# A minibinder at a helix and strand edge of FabZ

A glutamate at the start of a helix stands out at this site on FabZ from Flavobacteriaceae, a negative charge among largely nonpolar neighbors. FabZ is a dehydratase of bacterial fatty acid synthesis, and the binder is a 72-residue miniprotein.

Target sequence: MRTTRKEKSFPIKNRTFLKKLIPHREPMILVDTLHHHNATGLLGSLLILEEGPFVINGEFSEAGILEHMAQCVALHTGYSGYLTEKPVREGYIGAIKNAEIIQLPKIGEIITTRVTISYSAMDMMLVQLESSIQTLVIATAEMSTILKPLPS

Starting binder: MKPKLSLSTPEDLERFLEQFFKVAEKLGDKALIEKFKRKALKVDDGNNPALKKVKEKYKKKFEELQEKVEKQ

Modelled complex:
Amino acid sequence: MRTTRKEKSFPIKNRTFLKKLIPHREPMILVDTLHHHNATGLLGSLLILEEGPFVINGEFSEAGILEHMAQCVALHTGYSGYLTEKPVREGYIGAIKNAEIIQLPKIGEIITTRVTISYSAMDMMLVQLESSIQTLVIATAEMSTILKPLPS
Amino acid sequence: MKPKLSLSTPEDLERFLEQFFKVAEKLGDKALIEKFKRKALKVDDGNNPALKKVKEKYKKKFEELQEKVEKQ
């Protein structure tokens, strides 16, 4: 695959730029750093702040973790589109499977998520997700995603 | 030990969906409510009737929230 834009230096933390890559908007943006991207994966992260959505009693909730994971998947698609000068395409989750959450991040901690694409065809992807605090894996999930058709 | 969530039990699914519902309720954003409703319906239930009941419960809760926000 060829790209038509210069790859940016990682990590990417510029919020204005990241917002262009995903359809999510404030206050529901749950990824603040892009650490790595290639054709089959991404590494993204989020600093857990007291006033963030899904923070309950000082912890980032299970739903928050799954939404953060989904946004990392959207970020992969968005950055791939950026590299090829294609418009950002909105997608949706086709299924969530095998979600297991062992531990919740606390305020001040950084959740880091690895996206691995296990299958990709046309506008569909199957992805594996692994989230960690530092080096401790705290959550895993499998998702499928479907891009919305482009207008003719 | 810290909670383990698996979307294959009715109790865990209910807790998961309630978390999305509470955020949608707090923010009151029409597009977000619709998005979370659709996400709730996409959780794999394996044709388990107990999971289907939870999904239907939250579909109705989101629909009621949509109506409430539309009247404001």
């Amino acid at each position: 695959m060829r790209t038509t834009r210069k790859e940016k230096s990682f990590p990417i933390k510029n919020r204005t730029f990241l917002k262009k890559l995903i359809p999510h908007r404030e206050p529901m943006i749950l990824v603040d750093t892009l650490h790595h991207h290639n054709a089959t994966g991404l590494l993204g992260s989020l600093l857990i702040l007291e006033e963030g959505p899904f923070v309950i009693n000082g912890e980032f909730s299970e739903a928050g973790i799954l939404e953060h994971m989904a946004q990392c998947v959207a970020l992969h698609t968005g950055y791939s589109g950026y590299l090829t000068e294609k418009p950002v395409r909105e997608g949706y989750i086709g299924a969530i499977k095998n979600a297991e959450i062992i531990q919740l991040p606390k305020i001040g901690e950084i959740i880091t998520t690895r996206v691995t694409i296990s299958y990709s065809a046309m506008d569909m992807m199957l992805v594996q997700l692994e989230s960690s605090i530092q080096t401790l894996v705290i959550a895993t999930a499998e998702m499928s995603t479907i891009l919305k058709p482009l207008p003719s | 030990m810290k909670p383990k969530l698996s979307l294959s039990t009715p109790e865990d699914l209910e807790r998961f969906l309630e978390q999305f519902f509470k955020v949608a309720e707090k923010l009151g954003d029409k597009a977000l409510i619709e998005k979370f409703k659709r996400k709730a319906l996409k959780v794999d239930d394996g044709n388990n009737p107990a999971l289907k009941k939870v999904k239907e419960k939250y579909k109705k809760k989101f629909e009621e929230l949509q109506e409430k926000v539309e009247k404001q």

Every structure here is computed, and every statement about binding comes from a predicted score for the interface, not from a measurement.

The glutamate is target E62. Binder helix 1 meets it with a salt bridge from R15, hydrogen bonds from Q19 and nonpolar contact from F16. The binder's N-terminal loop runs along target A99 and I101, while binder F20, V23, L27, L32 and F36 between them cover target F54, P27 and M28. Each design is compared with the baseline, the best design up to that point, and its swaps are carried forward only if it ranks higher.

## The N-terminal loop beside target I101

K4Y ranks lower than the baseline, which is still the starting binder. The lysine only grazes target I101, whereas the tyrosine lies against target A99 and E100, and binder L27 picks up target M28. More contact does not mean a better result here, and the contacts do not explain the loss.

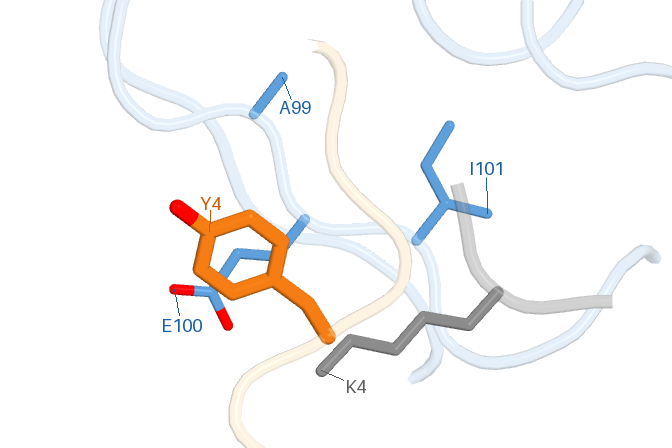
K4Y near target A99, E100 and I101, with the old binder laid onto the new pose; the old side chain is gray, the new one orange and the target's residues blue. The close-ups each come from a single predicted structure, whose polar contacts are dashed; only those that persist from model to model count as bonds in the text.

With K4A, computed binding goes down sharply. The calculation no longer places the binder reliably, so there are no new contacts to read. Losing a light touch on target I101 seems too little to account for this. Since both a larger and a smaller side chain fare worse, the lysine may matter for its charge or its effect on the loop's shape.

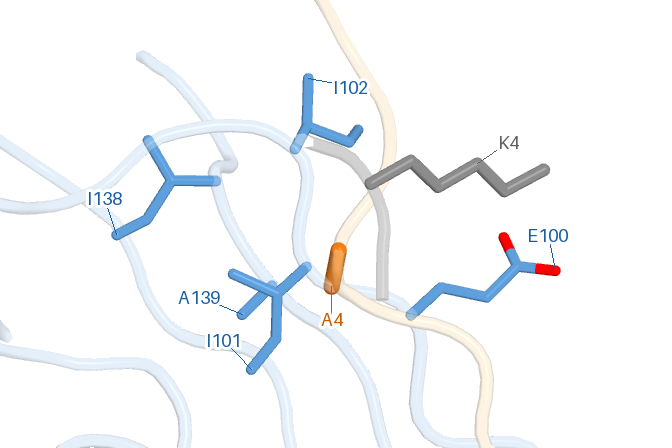
K4A laid onto the baseline's pose, with target E100, I101, I102, I138 and A139.

## The helices over target F54, M28 and E62

V23A is predicted to bind more weakly. The valine, in helix 1, rests on target F54, and the alanine touches both F54 and P53. Binder K26 gains a hydrogen bond to the backbone of target G52, while binder K35 loses its bond to target H24. A lone methyl group probably covers the phenyl ring less well than branched valine does.

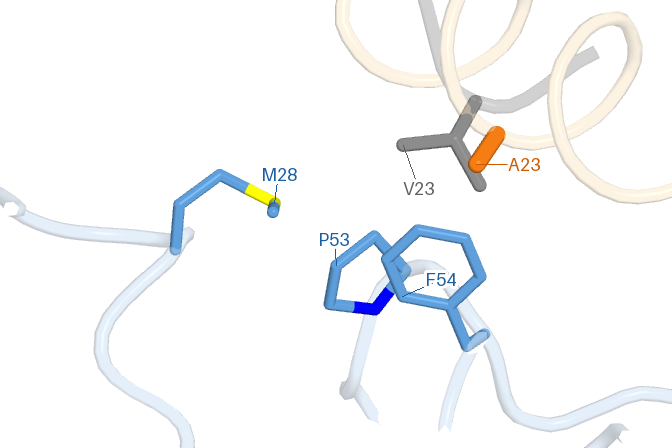
V23A with target M28, P53 and F54.

R15K leaves computed binding about where it was. Both arginine and lysine form the salt bridge from helix 1 to target E62, which suggests that either positive group can serve. The baseline keeps R15.

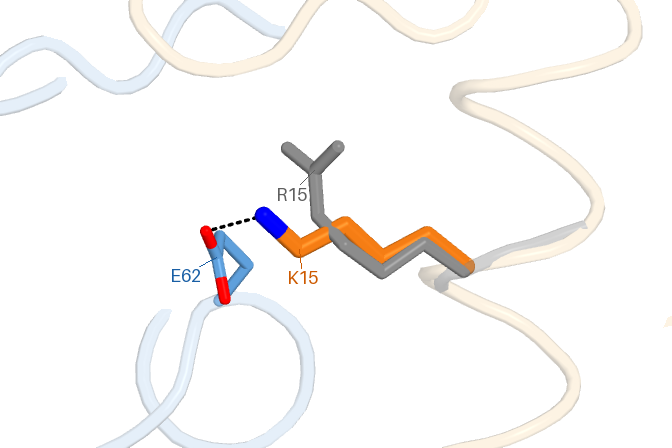
R15K with target E62.

L32A is disfavored by the calculation. From helix 2, the leucine reaches target M28, but the alanine makes no lasting contact with the target. Binder L27 now touches M28, evidently without making up the difference. The flexible, nonpolar methionine seems to need a partner long enough to reach it.

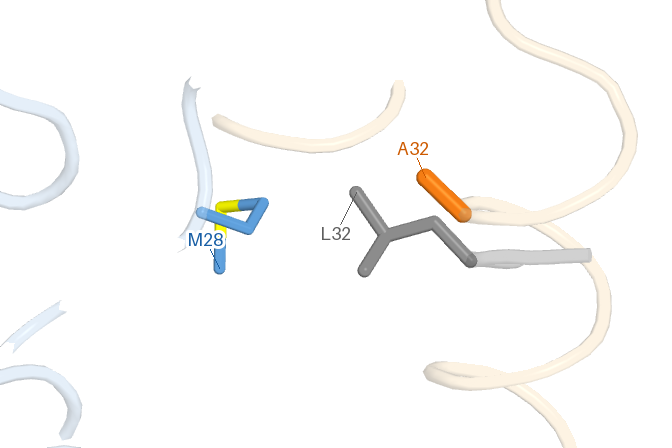
L32A with target M28.

L27F+D44S ranks level with the baseline. In helix 1, the phenylalanine keeps the leucine's contact with target P27 and adds P53, prolines being good partners for an aromatic ring. In the loop after helix 2, the aspartate's contact with target K97 gives way to a main-chain hydrogen bond between the serine and target I96. Binder V23 also gains target M28, and binder K35 loses its bond to target H24. The swaps may each be neutral or may cancel, and neither is kept.

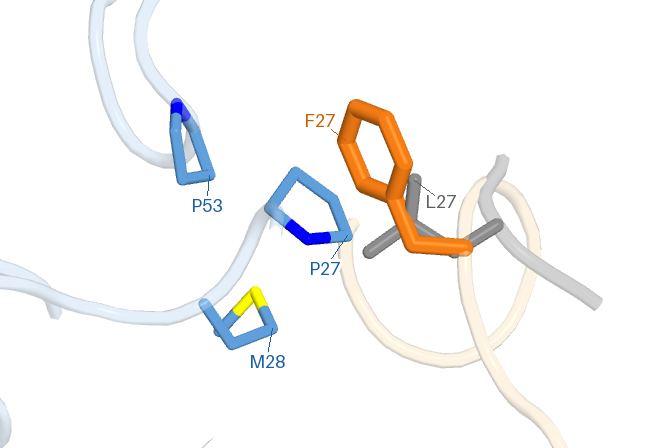
L27F with target P27, M28 and P53.

F20I makes no clear difference to the score. The phenylalanine in helix 1 spans target F54 and A63, while the isoleucine holds only F54. Elsewhere, binder K4 gains target L104 and binder L27 gains target M28. An aliphatic side chain appears adequate against F54, though the baseline retains F20.

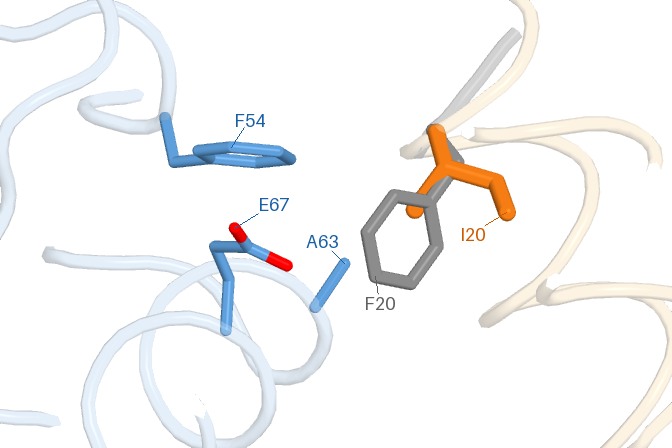
F20I with target F54, A63 and E67.

## The N-terminal loop and helix 1

L5G+L7V is far inferior by the score. In the baseline, binder L5 lies against target E62 and I101 and shares a backbone hydrogen bond with I101, while binder L7 sits on target A99. After the swaps, no dependable binding arrangement emerges. Glycine removes a nonpolar side chain and loosens the backbone, a plausible cause, but the shorter valine cannot be ruled out.

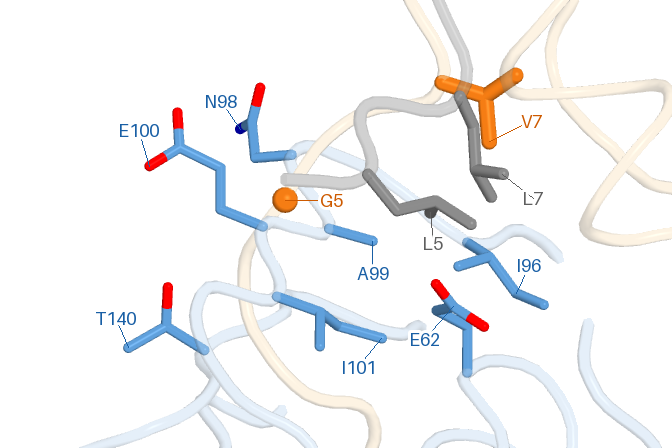
L5G+L7V laid onto the baseline's pose, with target E62, I96, N98, A99, E100, I101 and T140.

P3A is predicted to bind about as tightly as the baseline. Proline and alanine both just brush target I101 and I102, so the rigid ring seems to add little at this loop position. P3 stays.

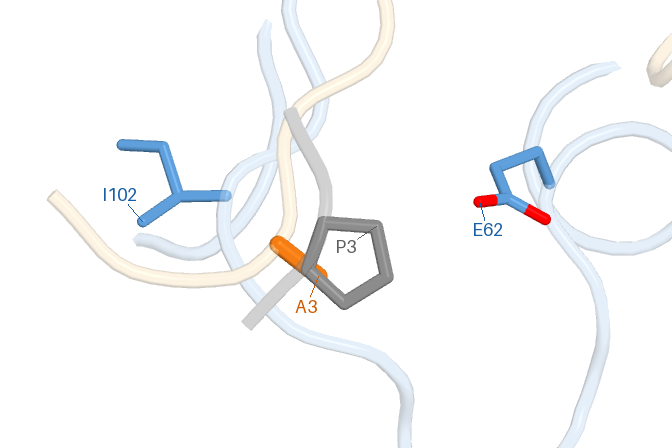
P3A with target E62 and I102.

K2I+F20P ranks much lower. Binder K2 has no persistent target contact to lose, whereas binder F20 covers target F54 and A63, and the new design cannot be positioned with any certainty. Proline lacks the amide hydrogen that a helix needs and may distort helix 1. Because isoleucine is tolerated at position 20, such a distortion is a likelier cause than loss of the ring, although K2I is not tested alone.

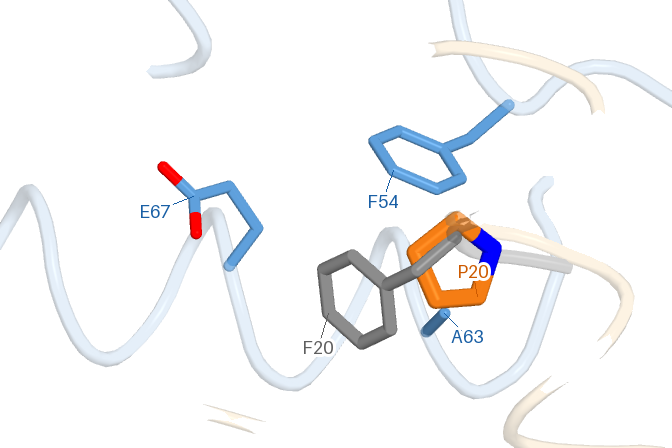
F20P with target F54, A63 and E67.

## Helix 2 and the target's strand

F36L is favored by the calculation and becomes the baseline. The phenylalanine presses against target M28 and F54, which the leucine only skims. Binder K39, the salt-bridge partner of target E67, now also lies against that residue, and binder K35 loses its bond to target H24. The smaller side chain may let helix 2 settle more comfortably. The H24 bond has now disappeared in designs that rank lower, level and higher, so it is a poor guide to the outcome.

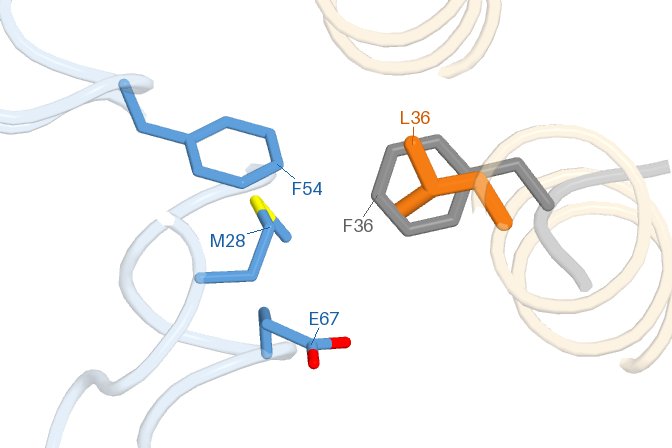
F36L with target M28, F54 and E67.

Computed binding goes up again with K42A, which joins F36L in the baseline. The lysine, in helix 2, lies across target I93 and G94 and makes a backbone hydrogen bond with target I96. The alanine gives up the first contacts and keeps the hydrogen bond. A long, charged side chain may be a poor match for this uncharged stretch of strand, while alanine suits a helix and leaves the main chain free to pair.

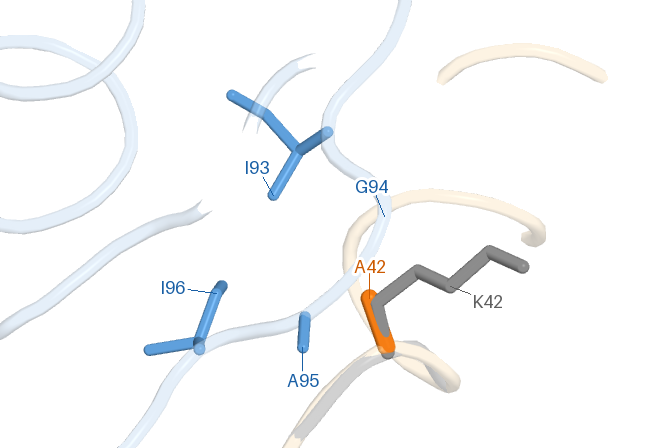
K42A with target I93, G94, A95 and I96.

## The binder's loops along target I96 to I101

L5F+L7S is superior by the score, and both swaps enter the baseline. The phenylalanine keeps the leucine's contacts with target E62 and I101, including the backbone bond to I101, and extends to target A99. The serine stays against A99 and adds hydrogen bonds to its backbone, from both main chain and side chain. The larger ring plausibly fills the nonpolar surface while the small hydroxyl satisfies exposed backbone groups, but the gain cannot be assigned to either swap alone.

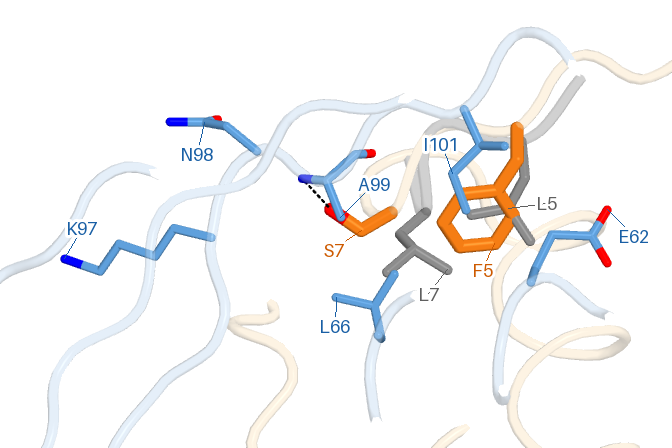
L5F+L7S with target E62, L66, K97, N98, A99 and I101.

K4L+V43F is predicted to bind far more weakly. In the baseline, binder K4 makes glancing contact with target I101, and binder V43, just past helix 2, nestles against target I96. With both replaced, the calculation finds no trustworthy placement, and this design alone cannot show which swap is responsible.

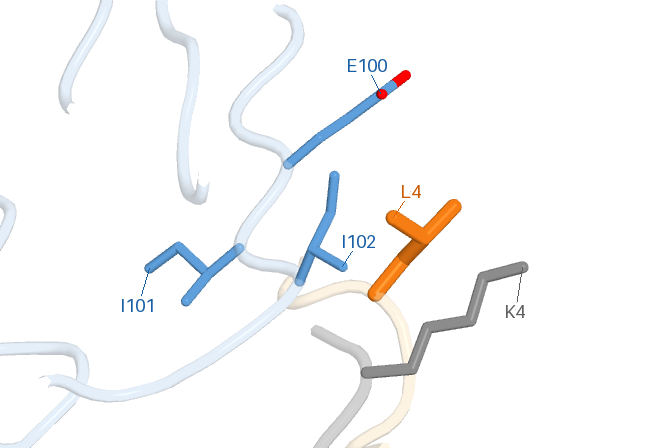
K4L with target E100, I101 and I102.

K4L by itself also ranks far below the baseline. The slight contact with target I101 is again replaced by an unresolved complex, so this swap is enough to cause a large loss. Tyrosine, alanine and leucine all do worse than lysine, and all remove a positive charge. Attraction to nearby target E100 is one possible reason, but no such salt bridge appears, and the contacts leave the preference unexplained.

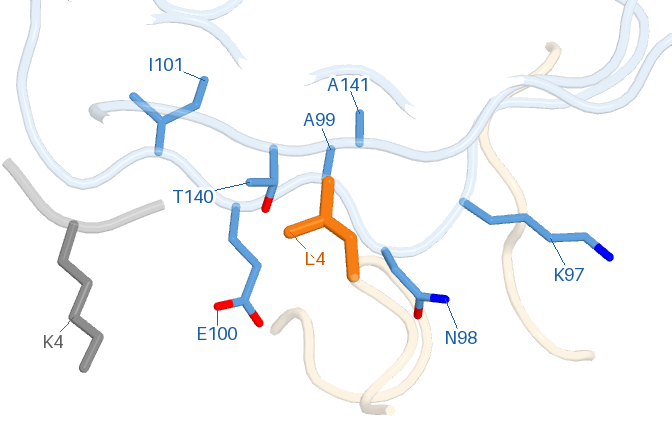
K4L laid onto the baseline's pose, with target K97, N98, A99, E100, I101, T140 and A141.

V43F alone is strongly disfavored as well. Where the valine fits against target I96, the phenylalanine has no stable target contact, and the binder sits differently. Binder Q19 loses target S61, and binder K39 no longer lies against target E67 and A70. The ring is probably too bulky for the space beside the strand. Each half of the double swap is therefore damaging on its own in the prediction.

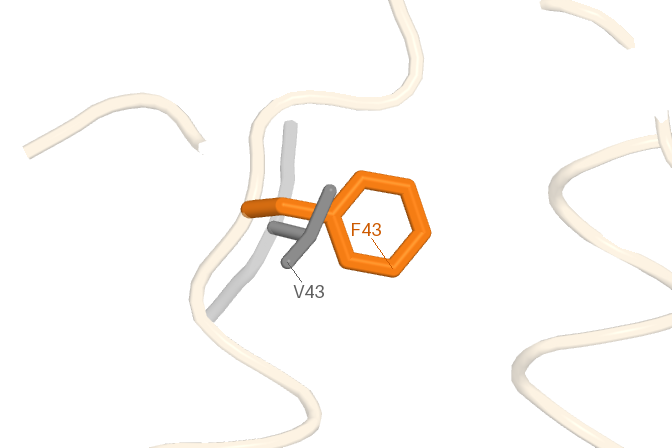
V43F with the old binder laid onto the new pose, where no target residue is close enough to be drawn.

## The whole interface

The best design carries L5F+L7S+F36L+K42A. It ranks far higher than the starting binder, and its interface is predicted with confidence.

Final binder: MKPKFSSSTPEDLERFLEQFFKVAEKLGDKALIEKLKRKALAVDDGNNPALKKVKEKYKKKFEELQEKVEKQ

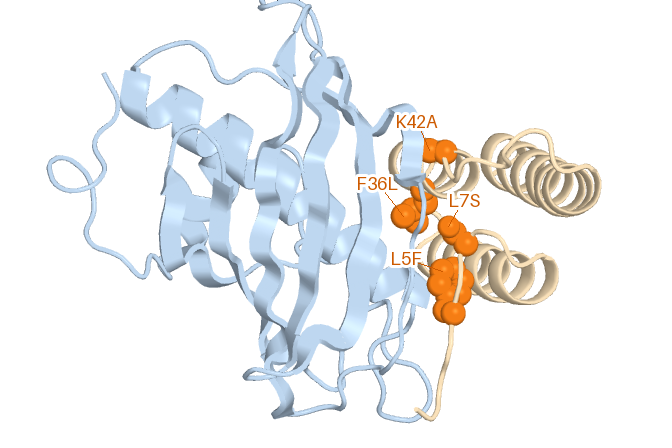
The final complex, with the target pale blue, the binder pale orange and the side chains that differ from the start as orange spheres.

The predictions favor a binder that pairs with the target's backbone at I96, A99 and I101. Binder F5 and S7, taken together, supply a large nonpolar group and a small hydrogen-bonding one along A99 and I101. At I96, alanine is favored over lysine at binder position 42, and compact valine over phenylalanine at 43.

Target E62 is served by either arginine or lysine at binder position 15. Binder F16 and Q19 surround it, and binder K39 pairs with target E67, although those three positions are not varied here. Over target F54 and M28, the calculation favors moderate nonpolar bulk: phenylalanine or isoleucine at binder position 20, valine at 23, and leucine at 32 and 36.

The changes to avoid, by these predictions, are trimming binder V23 or L32 to alanine, putting a ring at 43, and replacing K4 with an uncharged residue, however slight its contact looks. Glycine at 5 and proline at 20 are also suspect, though each is seen only alongside another swap.